User: The target is a coil containing protein from unclassified Caudoviricetes.

Target sequence: MNKEITPEQASKQLYNLLAEKAGIEKQVDRISEVKEAMAYDELRNDQSKTKCKIDVVNTVNLGRSFDIEYEMVSIAMDAMLEKHAARLDEINDTLLFMVKLIK

Starting binder: SEEERNASPEQRAIYARIRALLDELDRLVVGEKDPLLIDYDRADRIIDEIVDLKHQVQPPNGKPGKPQAAKDRLKEALRKKRERARQRAAQ

The predicted pose of the binder on its target:
Amino acid sequence: MNKEITPEQASKQLYNLLAEKAGIEKQVDRISEVKEAMAYDELRNDQSKTKCKIDVVNTVNLGRSFDIEYEMVSIAMDAMLEKHAARLDEINDTLLFMVKLIK
Amino acid sequence: SEEERNASPEQRAIYARIRALLDELDRLVVGEKDPLLIDYDRADRIIDEIVDLKHQVQPPNGKPGKPQAAKDRLKEALRKKRERARQRAAQ
């Protein structure tokens, strides 16, 4: 926790944390929708028509795209969900602490 | 499908029931935009029945664990959907 912050700095920190939380929740929703849709597809026993790709784009304009199996994408998405959950816990704890300082 | 076209009349009825249950599940889950209003208990029962029916028409050389794995994954996805909706409603 910061040792000294002004009311203006605290307000800016609160706004930034709420914006980050909303962005993370949106990403969790997007991942969860894909996983749900793929679970539906698997239950229907259709041959998968889903195509997965990884795009890597860096700051020197190098872009590469790779075909990838959904199973590997699912592993990566599970890791993303784990990191998101941990960060949401940190944000929520910080928000709770800031609310207690106000009242 | 080719399996359905070669099926006996009894097996064709089971395939039709599976299709009807999948359509019902879609209406119950995808058709309901508020995740707090989804009837998860009914969805779970429909998923169970689909998998039971799939086992009744599964060919001898089929992969016996595939429908069970799909069931487990879908139930887990729906359980997490419910929990996220409840957590957000409590904020």

All structures and changes in binding here are predictions, not measurements.

Is I47L predicted to let the binder engage the target more strongly?

Expert: No, about as strongly. Ile47, in the binder's third helix, has no steady contact with the target, and leucine only grazes the target's Leu43. This swap of similar hydrophobic side chains seems too peripheral to matter. The starting binder remains the template, the best design so far, on which each mutant is built.

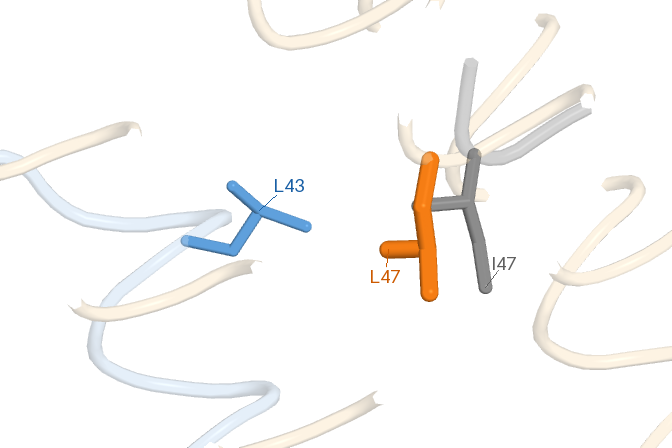
I47L beside the target's Leu43, with the old side chain gray, the new one orange and target residues blue. In every panel, a dashed line is a polar contact in that particular model; the text follows the consensus of the predictions, so the two can differ.

User: I only have budget for mutants predicted to improve binding. Does K54E qualify?

Expert: It doesn't; predicted binding drops sharply. The binder's Lys54, also in helix 3, donates a hydrogen bond to the backbone of the target's Leu43. Glutamate cannot do that and reverses the charge, which may explain why the mutant finds no reliable binding position.

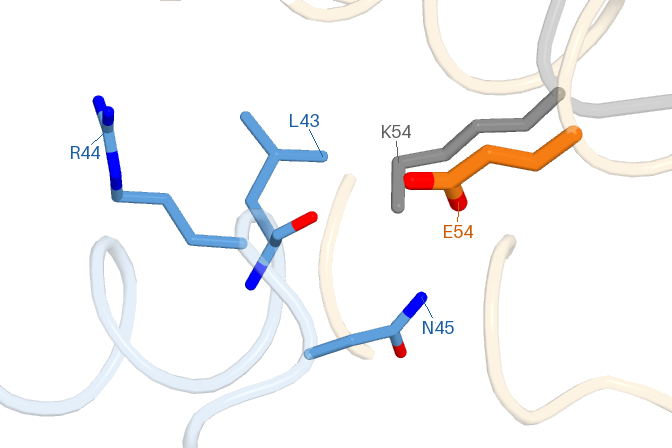
K54E with the target's Leu43, Arg44 and Asn45.

User: Is L22F a predicted gain or loss for binding?

Expert: Seemingly a gain. In binder helix 2, Leu22 rests against the target's Leu43 and Arg44. Phenylalanine keeps that packing, extends it to Tyr40 and forms a backbone hydrogen bond with that residue. The binder's Asp26 also gains a hydrogen bond to Tyr40 and a salt bridge to Arg44. The larger, flat ring probably fills this patch better. This mutant becomes the template.

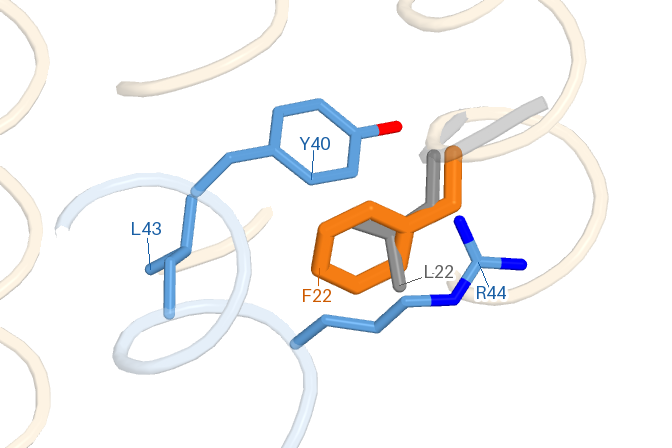
L22F with the target's Tyr40, Leu43 and Arg44.

User: True or false: the D26E mutant is predicted to bind less tightly than the template.

Expert: False; computed binding is roughly equal. The longer glutamate only brushes the target's Tyr40 and Arg44, giving up aspartate's hydrogen bond and salt bridge, and the binder's Phe22 loses its backbone bond to Tyr40. Those polar links appear dispensable, at least while the negative charge stays. The template keeps Asp26.

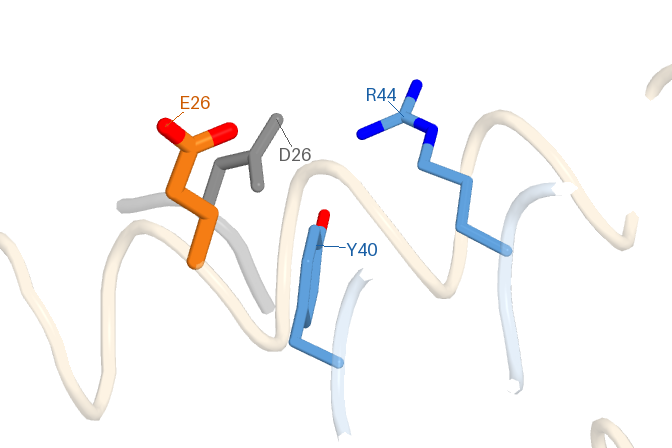
D26E with the target's Tyr40 and Arg44.

User: Does F22Y+K66R+L78V give better predicted affinity than the template?

Expert: No, far poorer predicted affinity, with no convincing complex. The edits alter the binder's ring at position 22 and two residues in its helix 4: Lys66, which hydrogen bonds to the backbone of the target's Asp46, and Leu78, which lies against Glu36. Each swap looks conservative, and this mutant cannot show which does the damage.

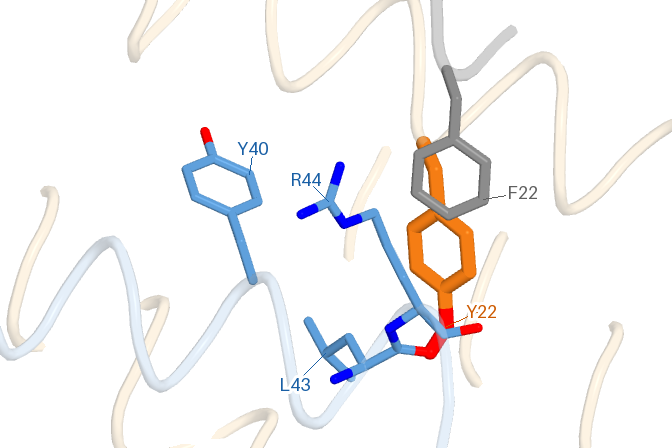
The F22Y edit with the target's Tyr40, Leu43 and Arg44.

User: Is I50Y+K81R+R84W expected to improve or spoil binding?

Expert: It is expected to spoil it badly, and no dependable pose emerges. In the template, the binder's Ile50 packs against the target's Leu43, Lys81 pairs with Glu36, and Arg84 lies on Val28 while hydrogen bonding to Ser32. All the replacements are bulkier, so crowding is plausible, but no single edit can be blamed.

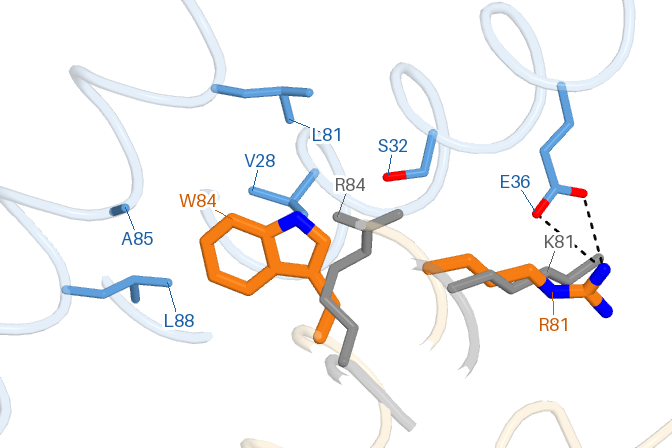
R84W and K81R with target residues including Val28, Ser32 and Glu36.

User: Will A77V let the binder engage the target more strongly in the predictions?

Expert: No, about as strongly. Ala77, in binder helix 4, sits against the target's Glu36, and valine reaches Lys35 as well. There seems to be room for a small branched side chain, but the extra contact brings no clear benefit, so the template stands.

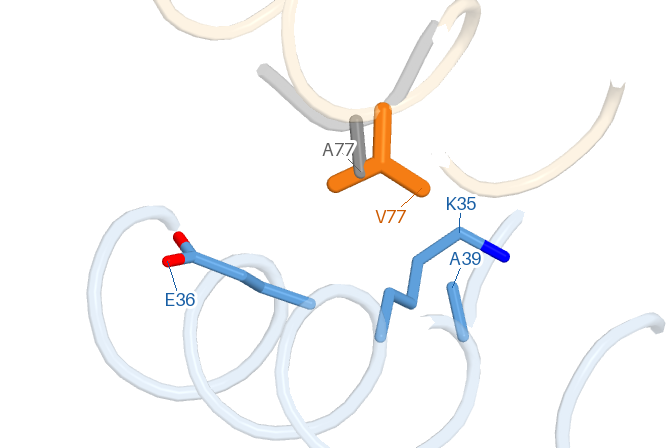
A77V with the target's Lys35, Glu36 and Ala39.

User: Does K66L+A77V+R84K qualify as a predicted improvement for my budget?

Expert: It doesn't; predicted binding goes down. The binder's Leu66 touches the target's Asp46 and Gln47 but cannot make lysine's hydrogen bond to the Asp46 backbone. The binder's Lys84 trades arginine's contacts with Val28 and Ser32 for a salt bridge to Asp29. Val77 packs as it did when it was harmless alone, so suspicion falls on one or both of the other edits.

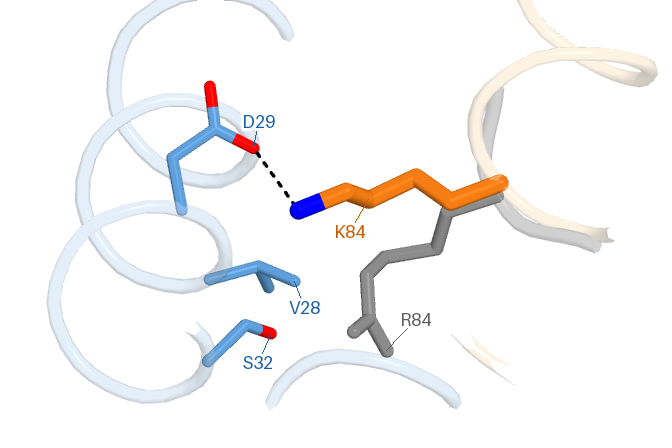
The R84K edit with the target's Val28, Asp29 and Ser32.

User: With Phe22 now in the template, is I47L a predicted gain or loss?

Expert: Seemingly neither; a wash. Either side chain just skims the target's Leu43. Elsewhere, the binder's Asp23 gains a salt bridge to Arg44 and Lys54 settles against Leu43, while Phe22 and Lys66 lose their hydrogen bonds to Tyr40 and Asp46. These shifts may cancel out, and the edit is not kept.

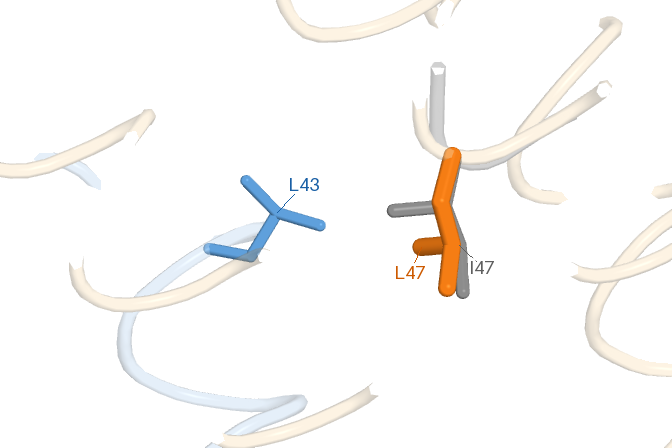
I47L with the target's Leu43.

User: True or false: the L78D mutant is computed to bind less tightly than the template.

Expert: True, it is computed to bind far less tightly, with no trustworthy pose. The binder's Leu78 packs against the target's Glu36. Aspartate shortens that hydrophobic side chain and puts a negative charge near another, so lost packing and repulsion are both plausible causes.

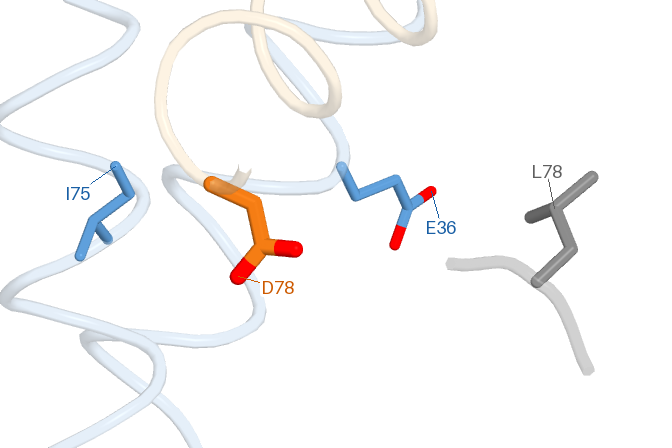
L78D laid onto the template's pose, with the target's Glu36 and Ile75.

User: Does F22Y alone give better predicted affinity than the template?

Expert: No, poorer predicted affinity. Tyrosine keeps phenylalanine's contacts with the target's Tyr40, Leu43 and Arg44 and adds a hydrogen bond to the Leu43 backbone. However, the binder's Leu25 loses its packing on Tyr40, and Ile50 its packing on Leu43. Accommodating the hydroxyl may cost the neighbors more than the new bond repays.

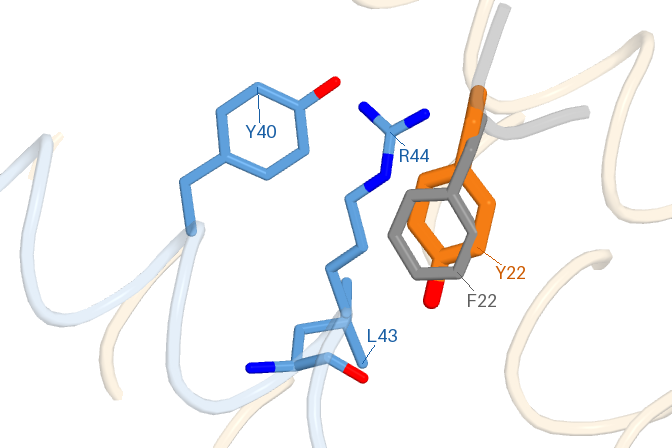
F22Y with the target's Tyr40, Leu43 and Arg44.

User: Is K81M+R88K+Q91D expected to improve or spoil binding?

Expert: It is expected to spoil it severely. The binder's Met81 still lies against the target's Glu36 but has no charge for a salt bridge. Lys88 keeps arginine's pairing with Asp29 but loses its hydrogen bond to the Glu25 backbone. At the binder's tip, Asp91 gives up glutamine's hydrogen bond to Lys21. The binder's end thus loses polar links to a largely acidic stretch, though each edit's share is unknown.

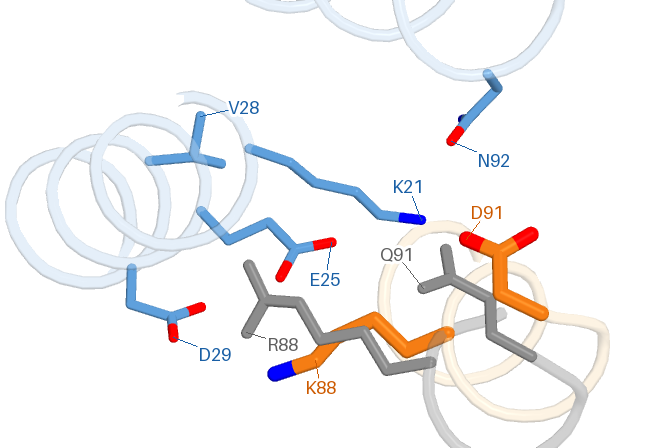
R88K and Q91D with target residues including Lys21, Glu25 and Asp29.

User: Is I47L+A77V+Q87R predicted to let the binder engage the target more strongly?

Expert: Yes, more strongly. The binder's Leu47 still only grazes the target's Leu43, Val77 covers Lys35 and Glu36, and position 87, in helix 4, has no steady contact before or after. Elsewhere, the binder's Asp23 pairs with Arg44, Arg88 gains a salt bridge to Glu25, and Leu74 reaches Glu36.

I47L and A77V were each neutral alone. Added positive charge near the acidic target may help, but Q87R is untested alone, so the credit belongs to the combination. This mutant becomes the template.

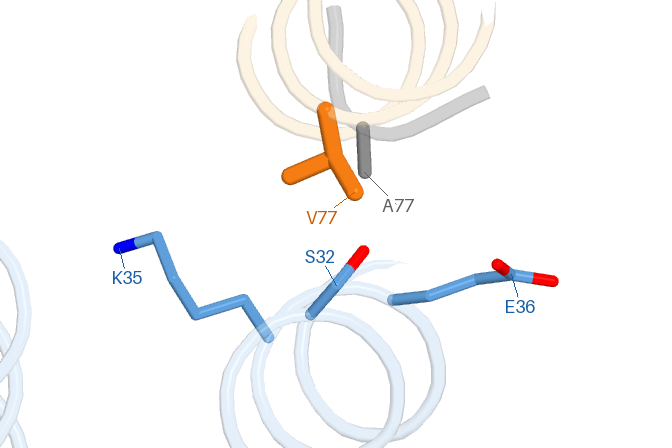
The A77V edit with the target's Ser32, Lys35 and Glu36.

User: My budget still covers only predicted improvements. Does D26I+I50Y+R73M qualify?

Expert: It doesn't; predicted binding falls. The binder's Ile26 packs against the target's Tyr40 but forfeits aspartate's polar bonds to Tyr40 and Arg44, and Asp23 also lets go of Arg44. Met73 exchanges arginine's salt bridge to Glu42 for packing on Lys35 and Ala39. Tyr50 gains packing and a backbone hydrogen bond at Leu43. The new contacts apparently fail to replace the charge pairs, though the edits cannot be judged separately.

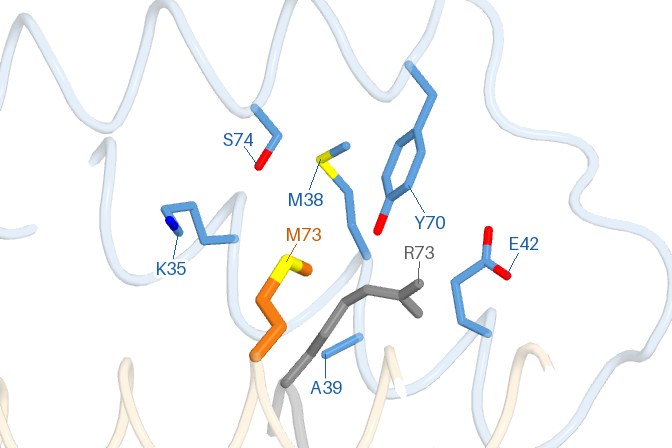
The R73M edit with target residues including Lys35, Ala39 and Glu42.

User: Is F22W a predicted gain or loss?

Expert: Seemingly a loss. Tryptophan still covers the target's Tyr40, Leu43 and Arg44, but the backbone hydrogen bond to Tyr40 disappears. The binder's Asp23 also loses its bridge to Arg44, Asp26 its bond to Tyr40, and Leu74 its contact with Glu36. As with tyrosine, a ring bigger than phenylalanine's seems to unsettle its neighbors.

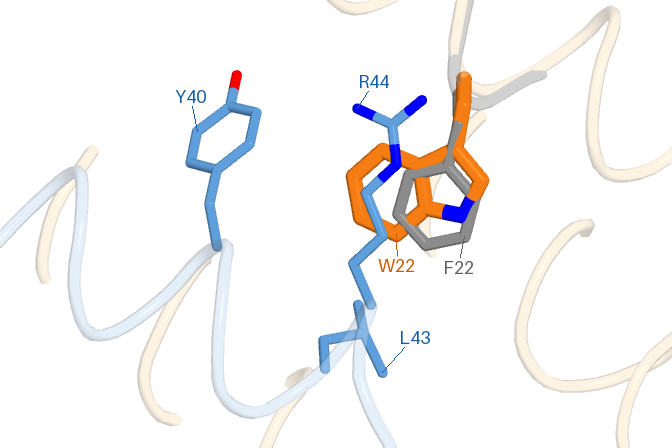
F22W with the target's Tyr40, Leu43 and Arg44.

User: True or false: the A70I mutant is predicted to bind less tightly than the template.

Expert: True, it is predicted to bind less tightly. Ala70, in binder helix 4, nestles against the target's Glu42 and Leu43. Isoleucine also reaches Ala39, but the binder's Leu74, one turn along, loses contact with Tyr40. The added bulk probably keeps the helices from sitting as closely.

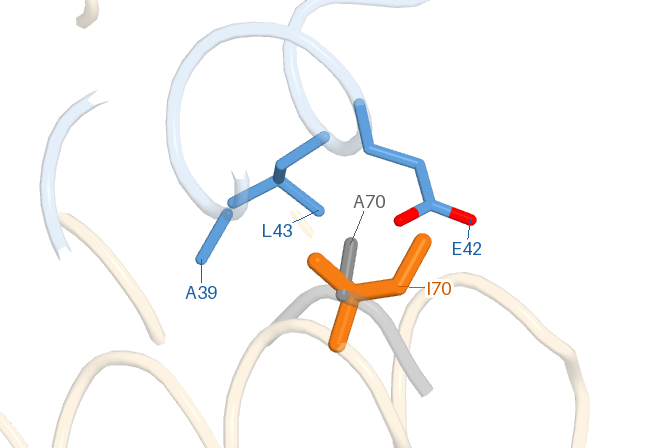
A70I with the target's Ala39, Glu42 and Leu43.

User: Does K81Y give better predicted affinity than the template?

Expert: No, much poorer predicted affinity, and the mutant has no credible placement on the target. A bulky, uncharged ring cannot reproduce the salt bridge from the binder's Lys81 to the target's Glu36. The mutants with methionine or arginine here also fared badly, albeit alongside other edits, so lysine's shape may matter as well as its charge.

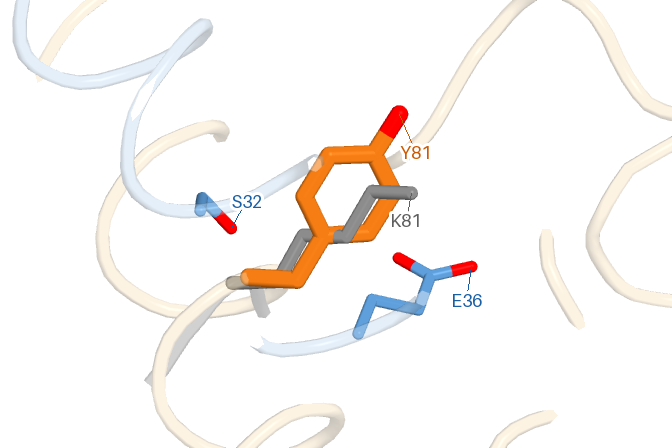
K81Y laid onto the template's pose, with the target's Ser32 and Glu36.

User: Is K54L expected to improve or spoil binding?

Expert: It is expected to spoil it greatly. In this template, the binder's Lys54 packs against the target's Leu43, hydrogen bonds to its backbone and pairs with Asp46. Leucine keeps only a faint touch on Leu43, and the binder's Asp23 and Asp26 lose their polar bonds to this region too. Together with K54E, this suggests that lysine's charged tip is an anchor.

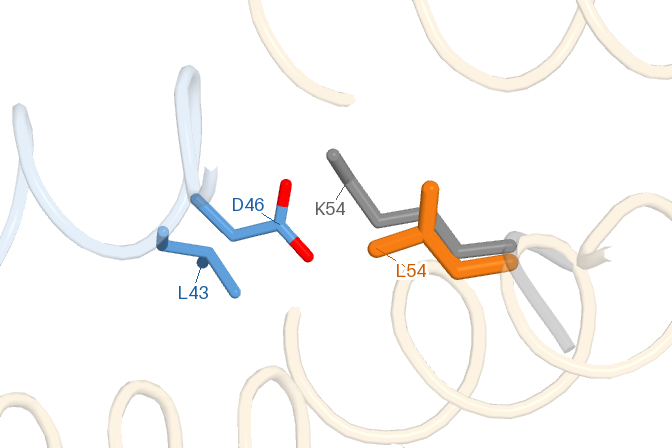
K54L with the target's Leu43 and Asp46.

User: Will D23P+L25M+R88K let the binder engage the target more strongly in the predictions?

Expert: No, less strongly. The binder's Pro23 loses aspartate's salt bridge to the target's Arg44 and may distort helix 2. Met25 lies against Tyr40 as leucine did. Lys88 scarcely reaches Glu25, whereas arginine paired with both Glu25 and Asp29. Lost charge pairs are a likely cause, but no edit is isolated.

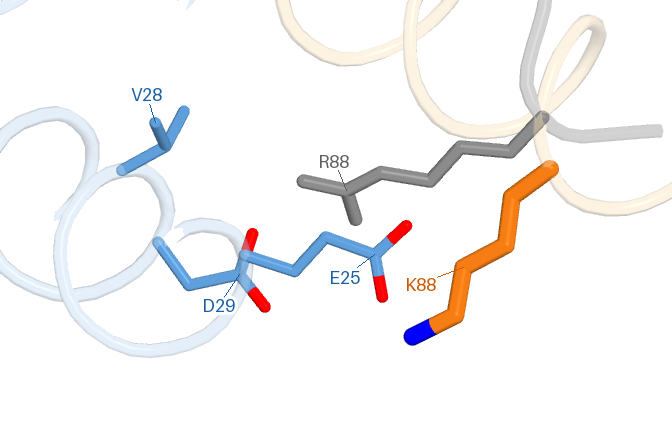
The R88K edit with the target's Glu25, Val28 and Asp29.

User: Which design comes out best, and what does this target want from a binder?

Expert: The best carries L22F+I47L+A77V+Q87R. It is predicted to bind far better than the starting binder, with a confidently modelled interface.

Final binder: SEEERNASPEQRAIYARIRALFDELDRLVVGEKDPLLIDYDRADRILDEIVDLKHQVQPPNGKPGKPQAAKDRLKEVLRKKRERARRRAAQ

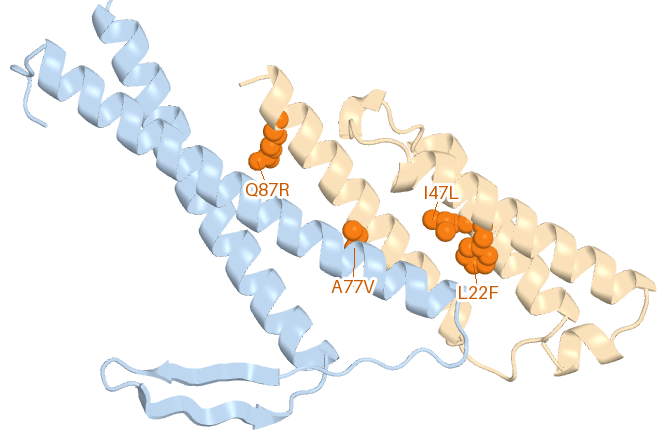
The whole final complex, with the target pale blue, the binder pale orange and side chains that differ from the start as orange spheres.

The predictions favor well-fitted hydrophobic packing around the target's Tyr40 and Leu43. Binder position 22 does best with phenylalanine, ahead of leucine, tyrosine and tryptophan. Leu25 and Leu74 also pack on Tyr40, while position 70 prefers small alanine to isoleucine. Position 78 appears to need its leucine, and positions 47 and 77 tolerate modest hydrophobic swaps.

Around that patch, the predictions favor positive side chains facing the target's acids. The clearest cases are the binder's Lys54, at the Leu43 backbone and Asp46, and Lys81, at Glu36. With evidence only from combined edits, they also favor keeping the binder's Lys66 at Asp46, Arg73 at Glu42, Arg84 at Val28 and Ser32, and Arg88 at Glu25 and Asp29. The binder's Asp23 and Asp26 complement the target's Arg44, although glutamate serves about as well at 26.

They disfavor acids at binder positions 54 and 78, uncharged replacements for Lys54 or Lys81, and extra bulk at 22 or 70, where a side chain can make contacts of its own while costing its neighbors theirs.